Researcher: The target is the PTS lactose/cellobiose transporter subunit IIA from Erysipelotrichaceae, possibly one domain of it: MNKEECQLIACSVIANAGSAYDCFISAVKEADKGAFEAAENLMKNGDEYLLNAHRAQTDLLNAEMRGEEIPIGILMVHAQDHFMHAMTYKQSAADLIRLYKKMEGVKE

The starting binder is a nanobody: QVQLVESGGGLVQPRGSLRLSCAASGFTDDIYVMSWYRQAPGKEREMVSTIDLRDGFTNYSDSVKGRFTISRDNAKNTVYLHMNSLKPEDTAVYYCNAYDARGNPWGQGTQVTVSS

Co-folded model of the target and the binder:
Amino acid sequence: MNKEECQLIACSVIANAGSAYDCFISAVKEADKGAFEAAENLMKNGDEYLLNAHRAQTDLLNAEMRGEEIPIGILMVHAQDHFMHAMTYKQSAADLIRLYKKMEGVKE
Amino acid sequence: QVQLVESGGGLVQPRGSLRLSCAASGFTDDIYVMSWYRQAPGKEREMVSTIDLRDGFTNYSDSVKGRFTISRDNAKNTVYLHMNSLKPEDTAVYYCNAYDARGNPWGQGTQVTVSS
């Protein structure tokens, strides 16, 4: 895998993680308004962006397991930070939505 | 749809300076990363610099570190490449690239020529 390919993957991870995070932030905002169907749709959209980022990382892992050198630079480290932040916030967003549902008396 | 327009290229003497601009238009709220790439005749395209538009993180290729600076003006949806201490080896077409989760648009390029 060459340097440009690895850098493009890192940028893709940053962009997809960012979109996922924005979806989760928006889902919590909709739940705060009582718009729980919109909140759940935004959580699903965020999950789709996380899957795209995860697939890009899986492609790197598969290449390394085939014996290819992966030129990891600081941009890829930065990309991983964005991915983990979005993954972590997803759980917090889900918990906040459950709390808003309990406050509104919504079952399930 | 994001559209990118590069400008600021030209002919410059060695050790001179140029500022390239990349103006983004369209649905720009979802752009998370912008990069400069360059391609010299007969060579593979290479990354020059990348900026994360959310937190300002920057990255540079080894060949330009200390000479080039990437910066942003979010109010104008514009990214700049400040090129100092230019060398004949910096002669190339410079391309702007953006990343959003839906696409990876490229600009048309701007020619930078450093006379030897």
């Amino acid at each position: 895998m060459n340097k440009e390919e690895c850098q493009l993957i890192a940028c893709s991870v940053i962009a997809n993680a960012g979109s996922a995070y924005d979806c989760f932030i928006s889902a919590v905002k909709e739940a705060d308004k009582g718009a729980f169907e919109a909140a759940e749709n935004l959580m699903k959209n965020g999950d789709e962006y996380l899957l795209n980022a995860h697939r890009a990382q899986t492609d790197l892992l598969n290449a390394e397991m085939r014996g290819e050198e992966i030129p990891i630079g600081i941009l890829m480290v930065h990309a991983q930070d964005h991915f983990m932040h979005a993954m972590t916030y997803k759980q917090s967003a889900a918990d906040l939505i459950r709390l808003y549902k309990k406050m509104e008396g919504v079952k399930e | 749809q994001v559209q990118l327009v590069e400008s600021g290229g030209g002919l410059v003497q060695p050790r001179g300076s140029l500022r390239l601009s990349c103006a983004a238009s369209g649905f720009t709220d979802d752009i998370y990363v912008m990069s400069w790439y360059r391609q010299a005749p007969g060579k593979e395209r290479e990354m020059v610099s990348t900026i994360d538009l959310r937190d300002g993180f920057t990255n540079y290729s080894d060949s330009v570190k200390g000479r080039f600076t990437i910066s942003r003006d979010n109010a104008k949806n514009t990214v700049y490449l400040h090129m100092n201490s230019l060398k004949p080896e910096d002669t190339a077409v410079y391309y702007c690239n953006a990343y959003d989760a839906r696409g990876n648009p490229w600009g048309q390029g701007t020619q930078v020529t450093v006379s030897s």

Where does it sit?

Modeller: On a helical surface that includes the target's Glu4 to Asp22 stretch and its Ile74, Leu75, His78 and His82. Numbering is sequential along each chain, with no antibody scheme. Every structure and binding effect I describe is a computational prediction, not a measurement.

In the nanobody's CDR1, Tyr32 lies against the target's Ala15, Gly18 and Ser19 and hydrogen-bonds to Asp22. CDR2 faces the two histidines, their hydrophobic neighbours and Asp22, while CDR3 reaches from Leu8 to Asn16 and across to Tyr49. The framework contributes too: its Tyr37 and Arg45 meet the target's Glu4, and its Met47 meets Gln7.

Researcher: The first trial mutates the nanobody with p.Phe57Ile, in CDR2. How does it fare?

Modeller: It ranks far worse than the starting design, which is the running best. The phenylalanine rests on the target's Ile74, Leu75 and His78, and with isoleucine no reliable complex is predicted. Both side chains are hydrophobic, so the flat ring's shape probably matters.

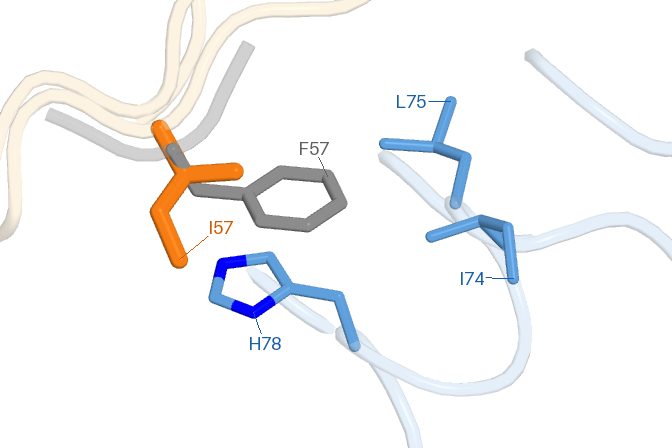
Mutation p.Phe57Ile near Ile74, Leu75 and His78, with the old side chain gray, the new one orange and target residues blue. In every panel, a dashed line is a polar contact in that particular model; only those that persist from model to model count as bonds in the text.

Researcher: What about p.Asp52Tyr, in the same loop?

Modeller: That also ranks far worse. Asp52 hydrogen-bonds to the target's His78 and His82 and sits snugly against His78. The tyrosine variant has no dependable placement, plausibly because a bulky ring cannot stand in for a short carboxylate accepting bonds from histidines.

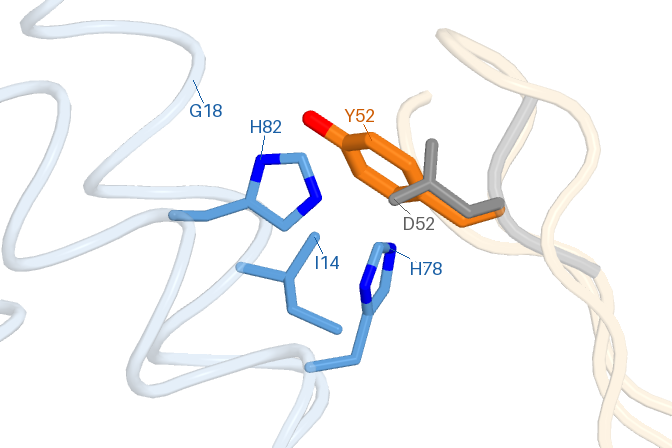
Mutation p.Asp52Tyr with the target's Ile14, Gly18, His78 and His82.

Researcher: And p.Arg54Tyr in CDR2 together with p.Asp100Gly in CDR3?

Modeller: The pair ranks far worse, and how it would dock is uncertain. Arg54 forms a salt bridge with the target's Asp22, whereas Asp100 only grazes Ala15. Losing the positive charge could hurt, as could a loop loosened by glycine, but this trial cannot separate them.

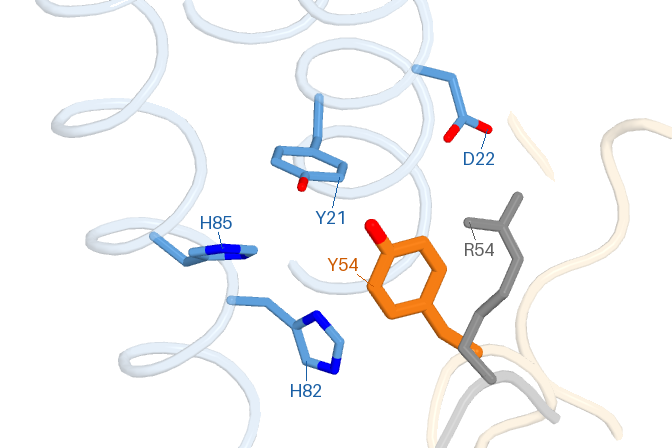
Mutation p.Arg54Tyr with the target's Tyr21, Asp22, His82 and His85.

Researcher: How do p.Asp55Ser and p.Phe57Asn do together?

Modeller: They rank far below the running best, with no trustworthy binding geometry. Asp55 hydrogen-bonds to the target's His78, which Phe57 also touches, so two partners of one histidine change at once. Neither mutation can be blamed individually.

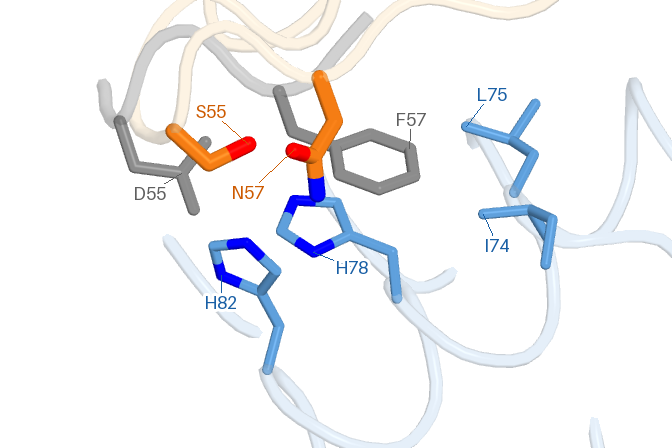
Mutations p.Phe57Asn and p.Asp55Ser with the target's Ile74, Leu75, His78 and His82.

Researcher: Suppose p.Phe57Asn comes with p.Asp52Gly instead?

Modeller: Again the design ranks far worse, and the prediction settles on no clear complex. Glycine has no side chain to bond with the target's histidines, and asparagine is a small, polar substitute for a ring beside Ile74 and Leu75. Either loss might be enough.

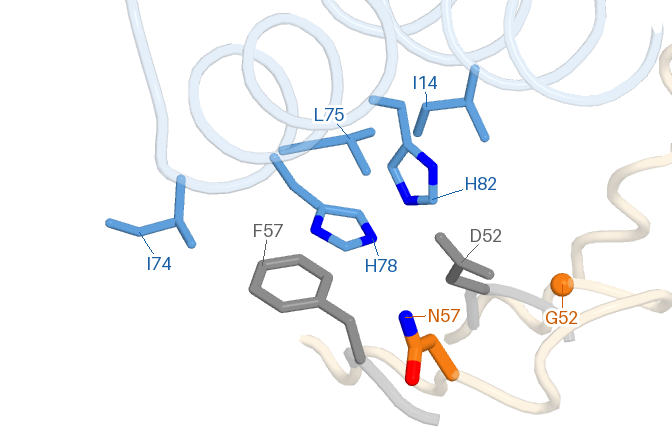
Mutations p.Phe57Asn and p.Asp52Gly with the target's Ile14, Ile74, Leu75, His78 and His82.

Researcher: What happens with p.Asp52Ser plus p.Tyr99Val, in CDR3?

Modeller: This combination ranks far worse. Tyr99 spreads over the target's Leu8, Cys11 and Ser12, a stretch valine is probably too small to cover, and serine lacks the charge Asp52 offers the histidines. With no reliable structure and two mutations, the cause stays open.

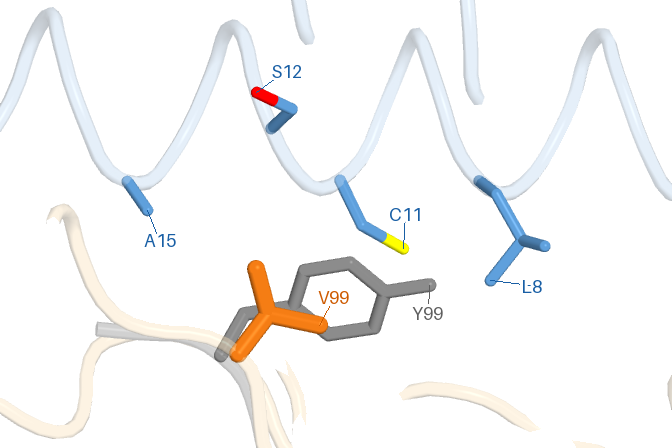
Mutation p.Tyr99Val with the target's Leu8, Cys11, Ser12 and Ala15.

Researcher: How about p.Phe57His on its own?

Modeller: It ranks worse, though the drop is smaller than with isoleucine. Its placement is still uncertain, so I cannot say whether it reaches the target's Ile74, Leu75 or His78. A flat ring may preserve some of the fit, while histidine's polarity suits that greasy patch poorly.

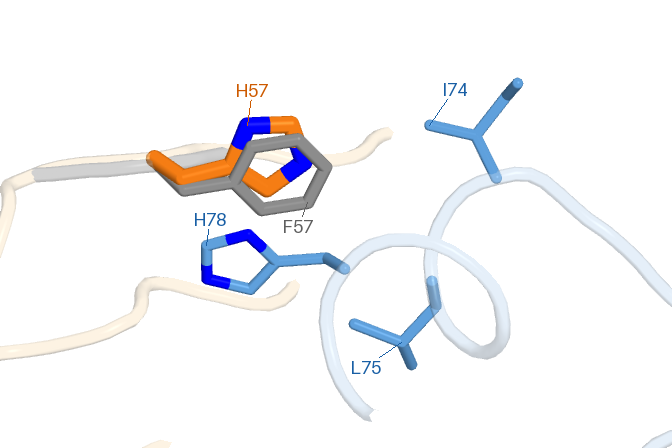
Mutation p.Phe57His with the target's Ile74, Leu75 and His78.

Researcher: And p.Tyr99Leu alone?

Modeller: Far worse is how it ranks, with no convincing complex. This time the loss can be assigned to position 99. Leucine is hydrophobic, but presumably lacks the breadth to lie across the target's Leu8, Cys11 and Ser12 as tyrosine does.

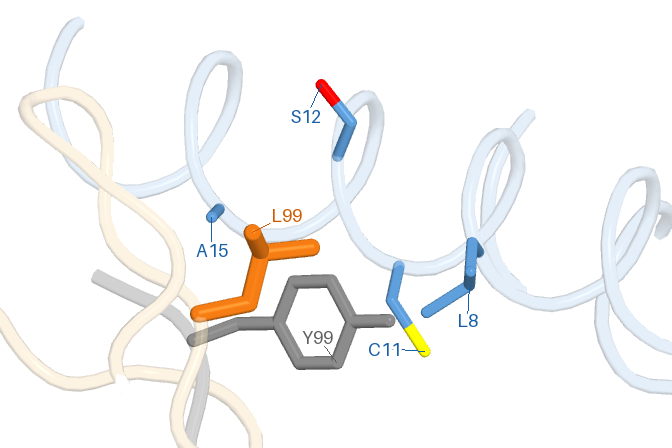
Mutation p.Tyr99Leu with the target's Leu8, Cys11, Ser12 and Ala15.

Researcher: What comes of p.Val33Leu, in CDR1, with p.Tyr99Ile?

Modeller: Together they rank far worse and leave the docking unresolved. Val33 touches the target's Cys11 and Ile14, so both mutations alter the packing around Cys11. The result agrees with a need for a ring at 99, but says little about leucine at 33.

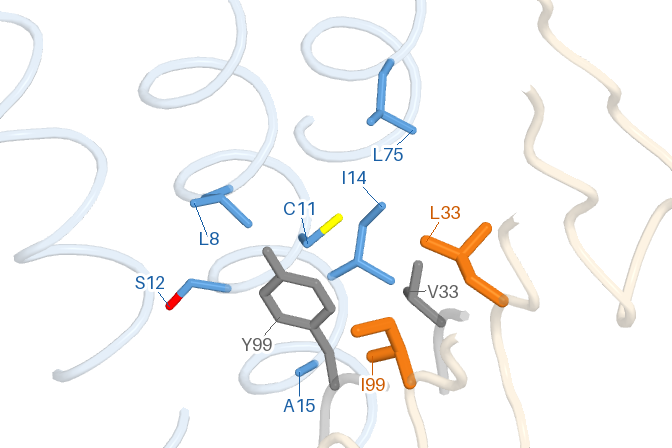
Mutations p.Tyr99Ile and p.Val33Leu with the target's Leu8, Cys11, Ser12, Ile14, Ala15 and Leu75.

Researcher: What does p.Asp100Leu do?

Modeller: It ranks about level with the running best and is not kept. Leucine merely brushes the target's Ala15, just as aspartate does. Trading a charge for a hydrocarbon makes little difference, which suggests this side chain lies at the margin of the interface.

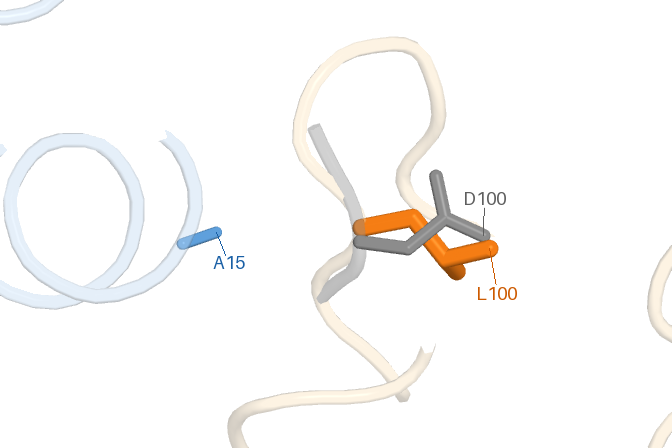
Mutation p.Asp100Leu with the target's Ala15.

Researcher: And p.Phe57Leu?

Modeller: Leucine ranks far worse, and no arrangement on the target is predicted with confidence. With both leucine and isoleucine falling short, I infer that the surface formed by the target's Ile74, Leu75 and His78 favors an aromatic face over a branched chain.

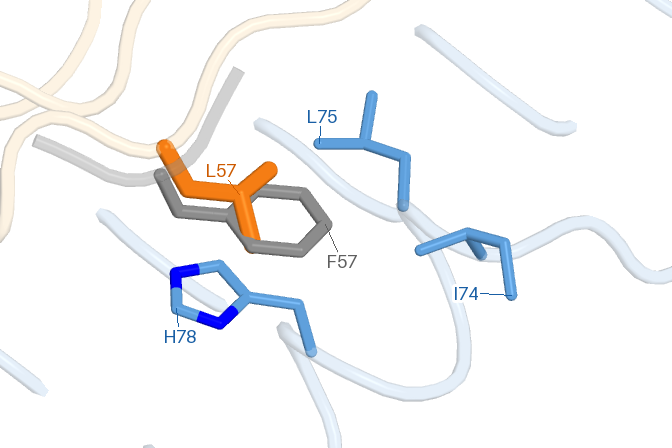
Mutation p.Phe57Leu with the target's Ile74, Leu75 and His78.

Researcher: How does p.Arg54Lys compare?

Modeller: It ranks about the same, so the starting design remains the running best. Arginine's salt bridge to the target's Asp22 disappears, and lysine makes no consistent contact. That particular bridge therefore seems dispensable, perhaps because a nearby positive charge still complements the aspartate.

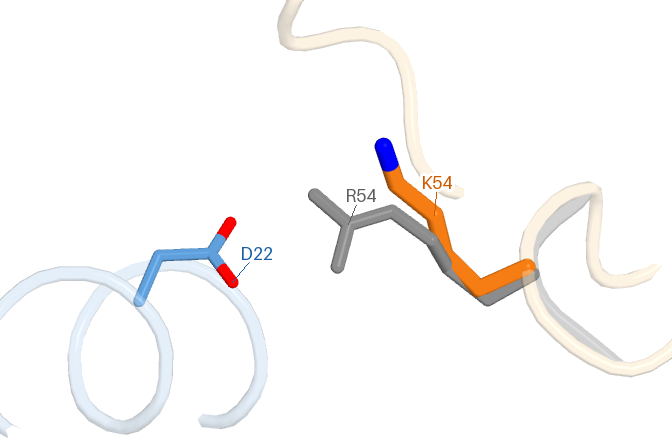
Mutation p.Arg54Lys with the target's Asp22.

Researcher: What about p.Asn59Gln, in CDR2, with p.Asp100Trp?

Modeller: This design ranks better and becomes the running best, carrying both mutations forward. Asn59 only skims the target's Ile74 and Leu75, while the longer glutamine packs against Ile74 and hydrogen-bonds to Gln7. Trp100, like the aspartate, hardly meets Ala15. Elsewhere, the nanobody's Ala101 loses contact with the target's Asn16, and its Asp30 comes near the like-charged Asp22. The new contacts point toward position 59, but neither mutation is tested alone.

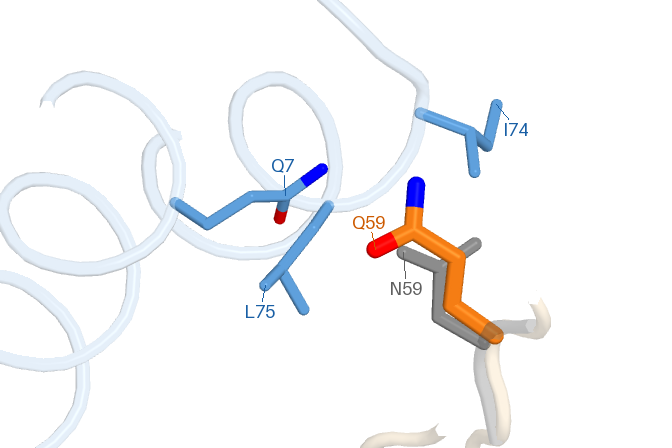
Mutation p.Asn59Gln with the target's Gln7, Ile74 and Leu75.

Researcher: On that background, what does p.Arg54Gln do?

Modeller: It ranks worse. Glutamine leans on the target's His82 in place of the salt bridge to Asp22, and the nanobody's Gln59 loses its hydrogen bond to Gln7. Since lysine was tolerated earlier without a bridge, the missing positive charge is a plausible cause.

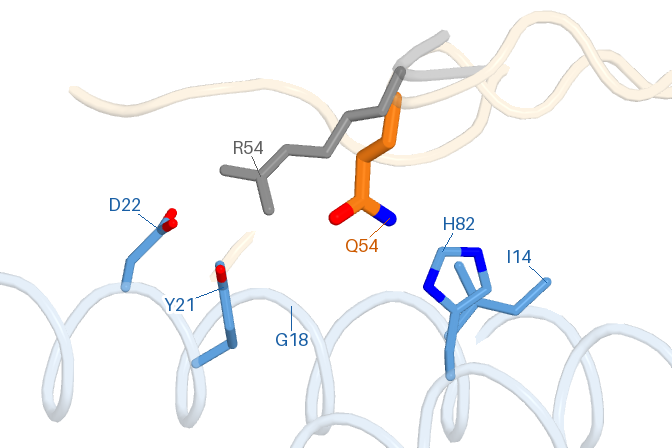
Mutation p.Arg54Gln with the target's Ile14, Gly18, Tyr21, Asp22 and His82.

Researcher: And p.Asp30Glu, in CDR1?

Modeller: The design ranks worse with it. Asp30 sits near the target's Asp22, and glutamate has no lasting target contact, which might have been expected to ease repulsion. However, the bond from the nanobody's Gln59 to the target's Gln7 is lost again. That may contribute, though the local contacts do not explain the drop.

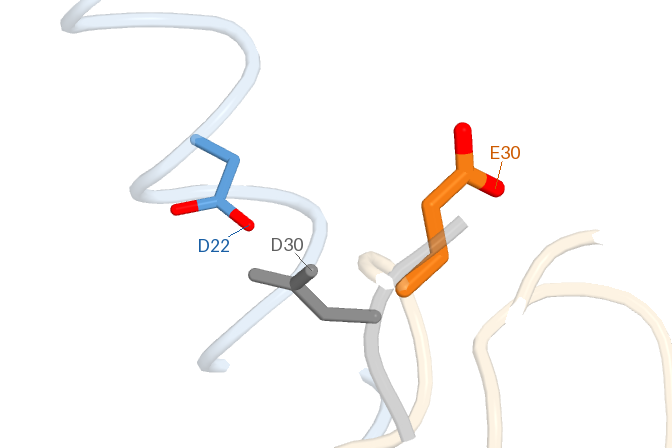
Mutation p.Asp30Glu with the target's Asp22.

Researcher: Where does p.Gln59Tyr land?

Modeller: It ranks better, and Tyr59 joins the running best. Like glutamine, tyrosine hydrogen-bonds to the target's Gln7, though glutamine's packing on Ile74 is not evident in this comparison. The neighbours rearrange: the nanobody's Met47 takes over contact with Leu75 from Thr50 and Phe57, and its Asp55 gains a hydrogen bond to His82. A stiffer side chain may hold the Gln7 bond more steadily, or the gain may come from that repacking.

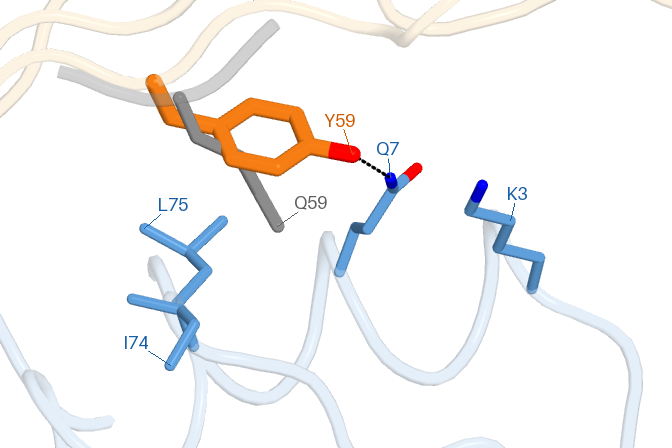
Mutation p.Gln59Tyr with the target's Lys3, Gln7, Ile74 and Leu75.

Researcher: What is the effect of p.Ser35Met, in CDR1?

Modeller: It ranks far worse than the running best. Serine scarcely reaches the target's Cys11, and methionine does pack against it. But the nanobody's Tyr32 loses its packing on Ser19, its Arg45 the salt bridge to Glu4, and its Met47 the contact with Leu75. Such scattered losses suggest that the added bulk pushes the partners out of alignment.

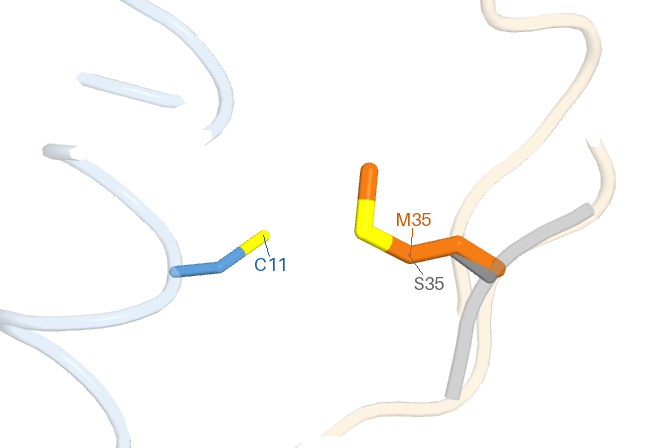
Mutation p.Ser35Met with the target's Cys11.

Researcher: And p.Arg54His?

Modeller: Histidine ranks worse. It makes only glancing contact with the target's Asp22, where arginine forms a salt bridge. Being shorter and mostly uncharged at neutral pH, it fits the idea that this position favors a positive charge.

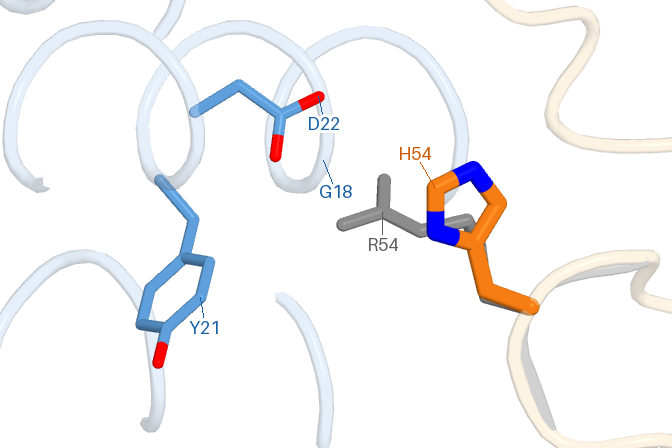
Mutation p.Arg54His with the target's Gly18, Tyr21 and Asp22.

Researcher: How does p.Tyr99Trp fare?

Modeller: It ranks better and is carried into the running best. In the preceding design, Tyr99 hydrogen-bonds to the backbone of the target's Leu8 and packs against Cys11, Ser12 and Ala15. Tryptophan keeps that packing without the bond, and the nanobody's Val33 loses contact with Cys11. The contacts alone do not explain the gain, but a broader ring may cover these small residues more fully, consistent with leucine's poor showing.

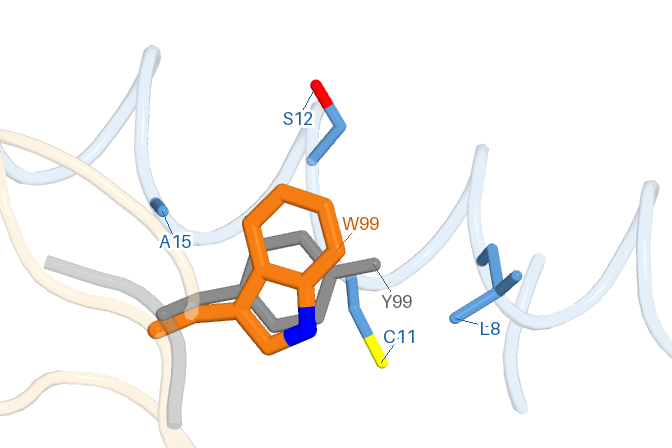
Mutation p.Tyr99Trp with the target's Leu8, Cys11, Ser12 and Ala15.

Researcher: Which design comes out best overall?

Modeller: The one with p.Asn59Tyr, p.Tyr99Trp and p.Asp100Trp relative to the start. It ranks far better than the starting nanobody, and its interface is predicted with confidence.

Its sequence is: QVQLVESGGGLVQPRGSLRLSCAASGFTDDIYVMSWYRQAPGKEREMVSTIDLRDGFTYYSDSVKGRFTISRDNAKNTVYLHMNSLKPEDTAVYYCNAWWARGNPWGQGTQVTVSS

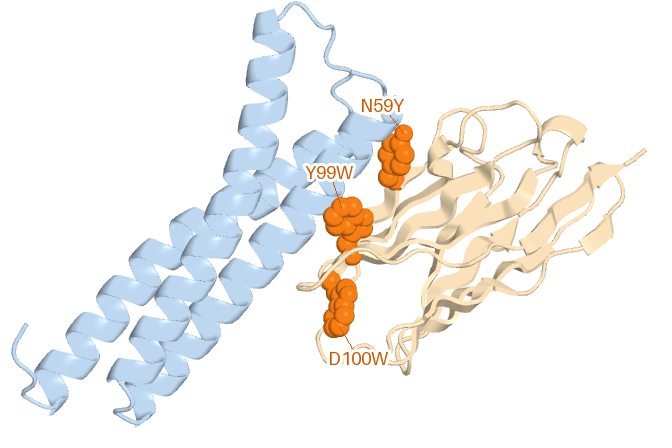
The whole final complex, with the target pale blue, the binder pale orange and side chains that differ from the start as orange spheres.

Researcher: So what does this target want from a binder?

Modeller: The predictions favor aromatic side chains at three nanobody positions: phenylalanine at 57 against the target's Ile74 and His78, tryptophan at 99 over Cys11, Ser12 and Ala15, and tyrosine at 59, which bonds to Gln7 and rests on Ile74 in the final model. They also favor the short, acidic Asp52 facing His78 and His82, and a positive residue at 54 near Asp22.

The nanobody's Tyr32, Val33, Tyr37, Arg45, Met47 and Asp55 supply further modelled contacts, though none is tested alone. Position 100 appears tolerant, and its tryptophan has no demonstrated benefit of its own.

The predictions argue against branched aliphatic residues at 57 or 99, a bulky ring at 52, neutral replacements at 54, glutamate at 30 and a long side chain such as methionine at 35, where one added contact comes at the expense of the wider fit.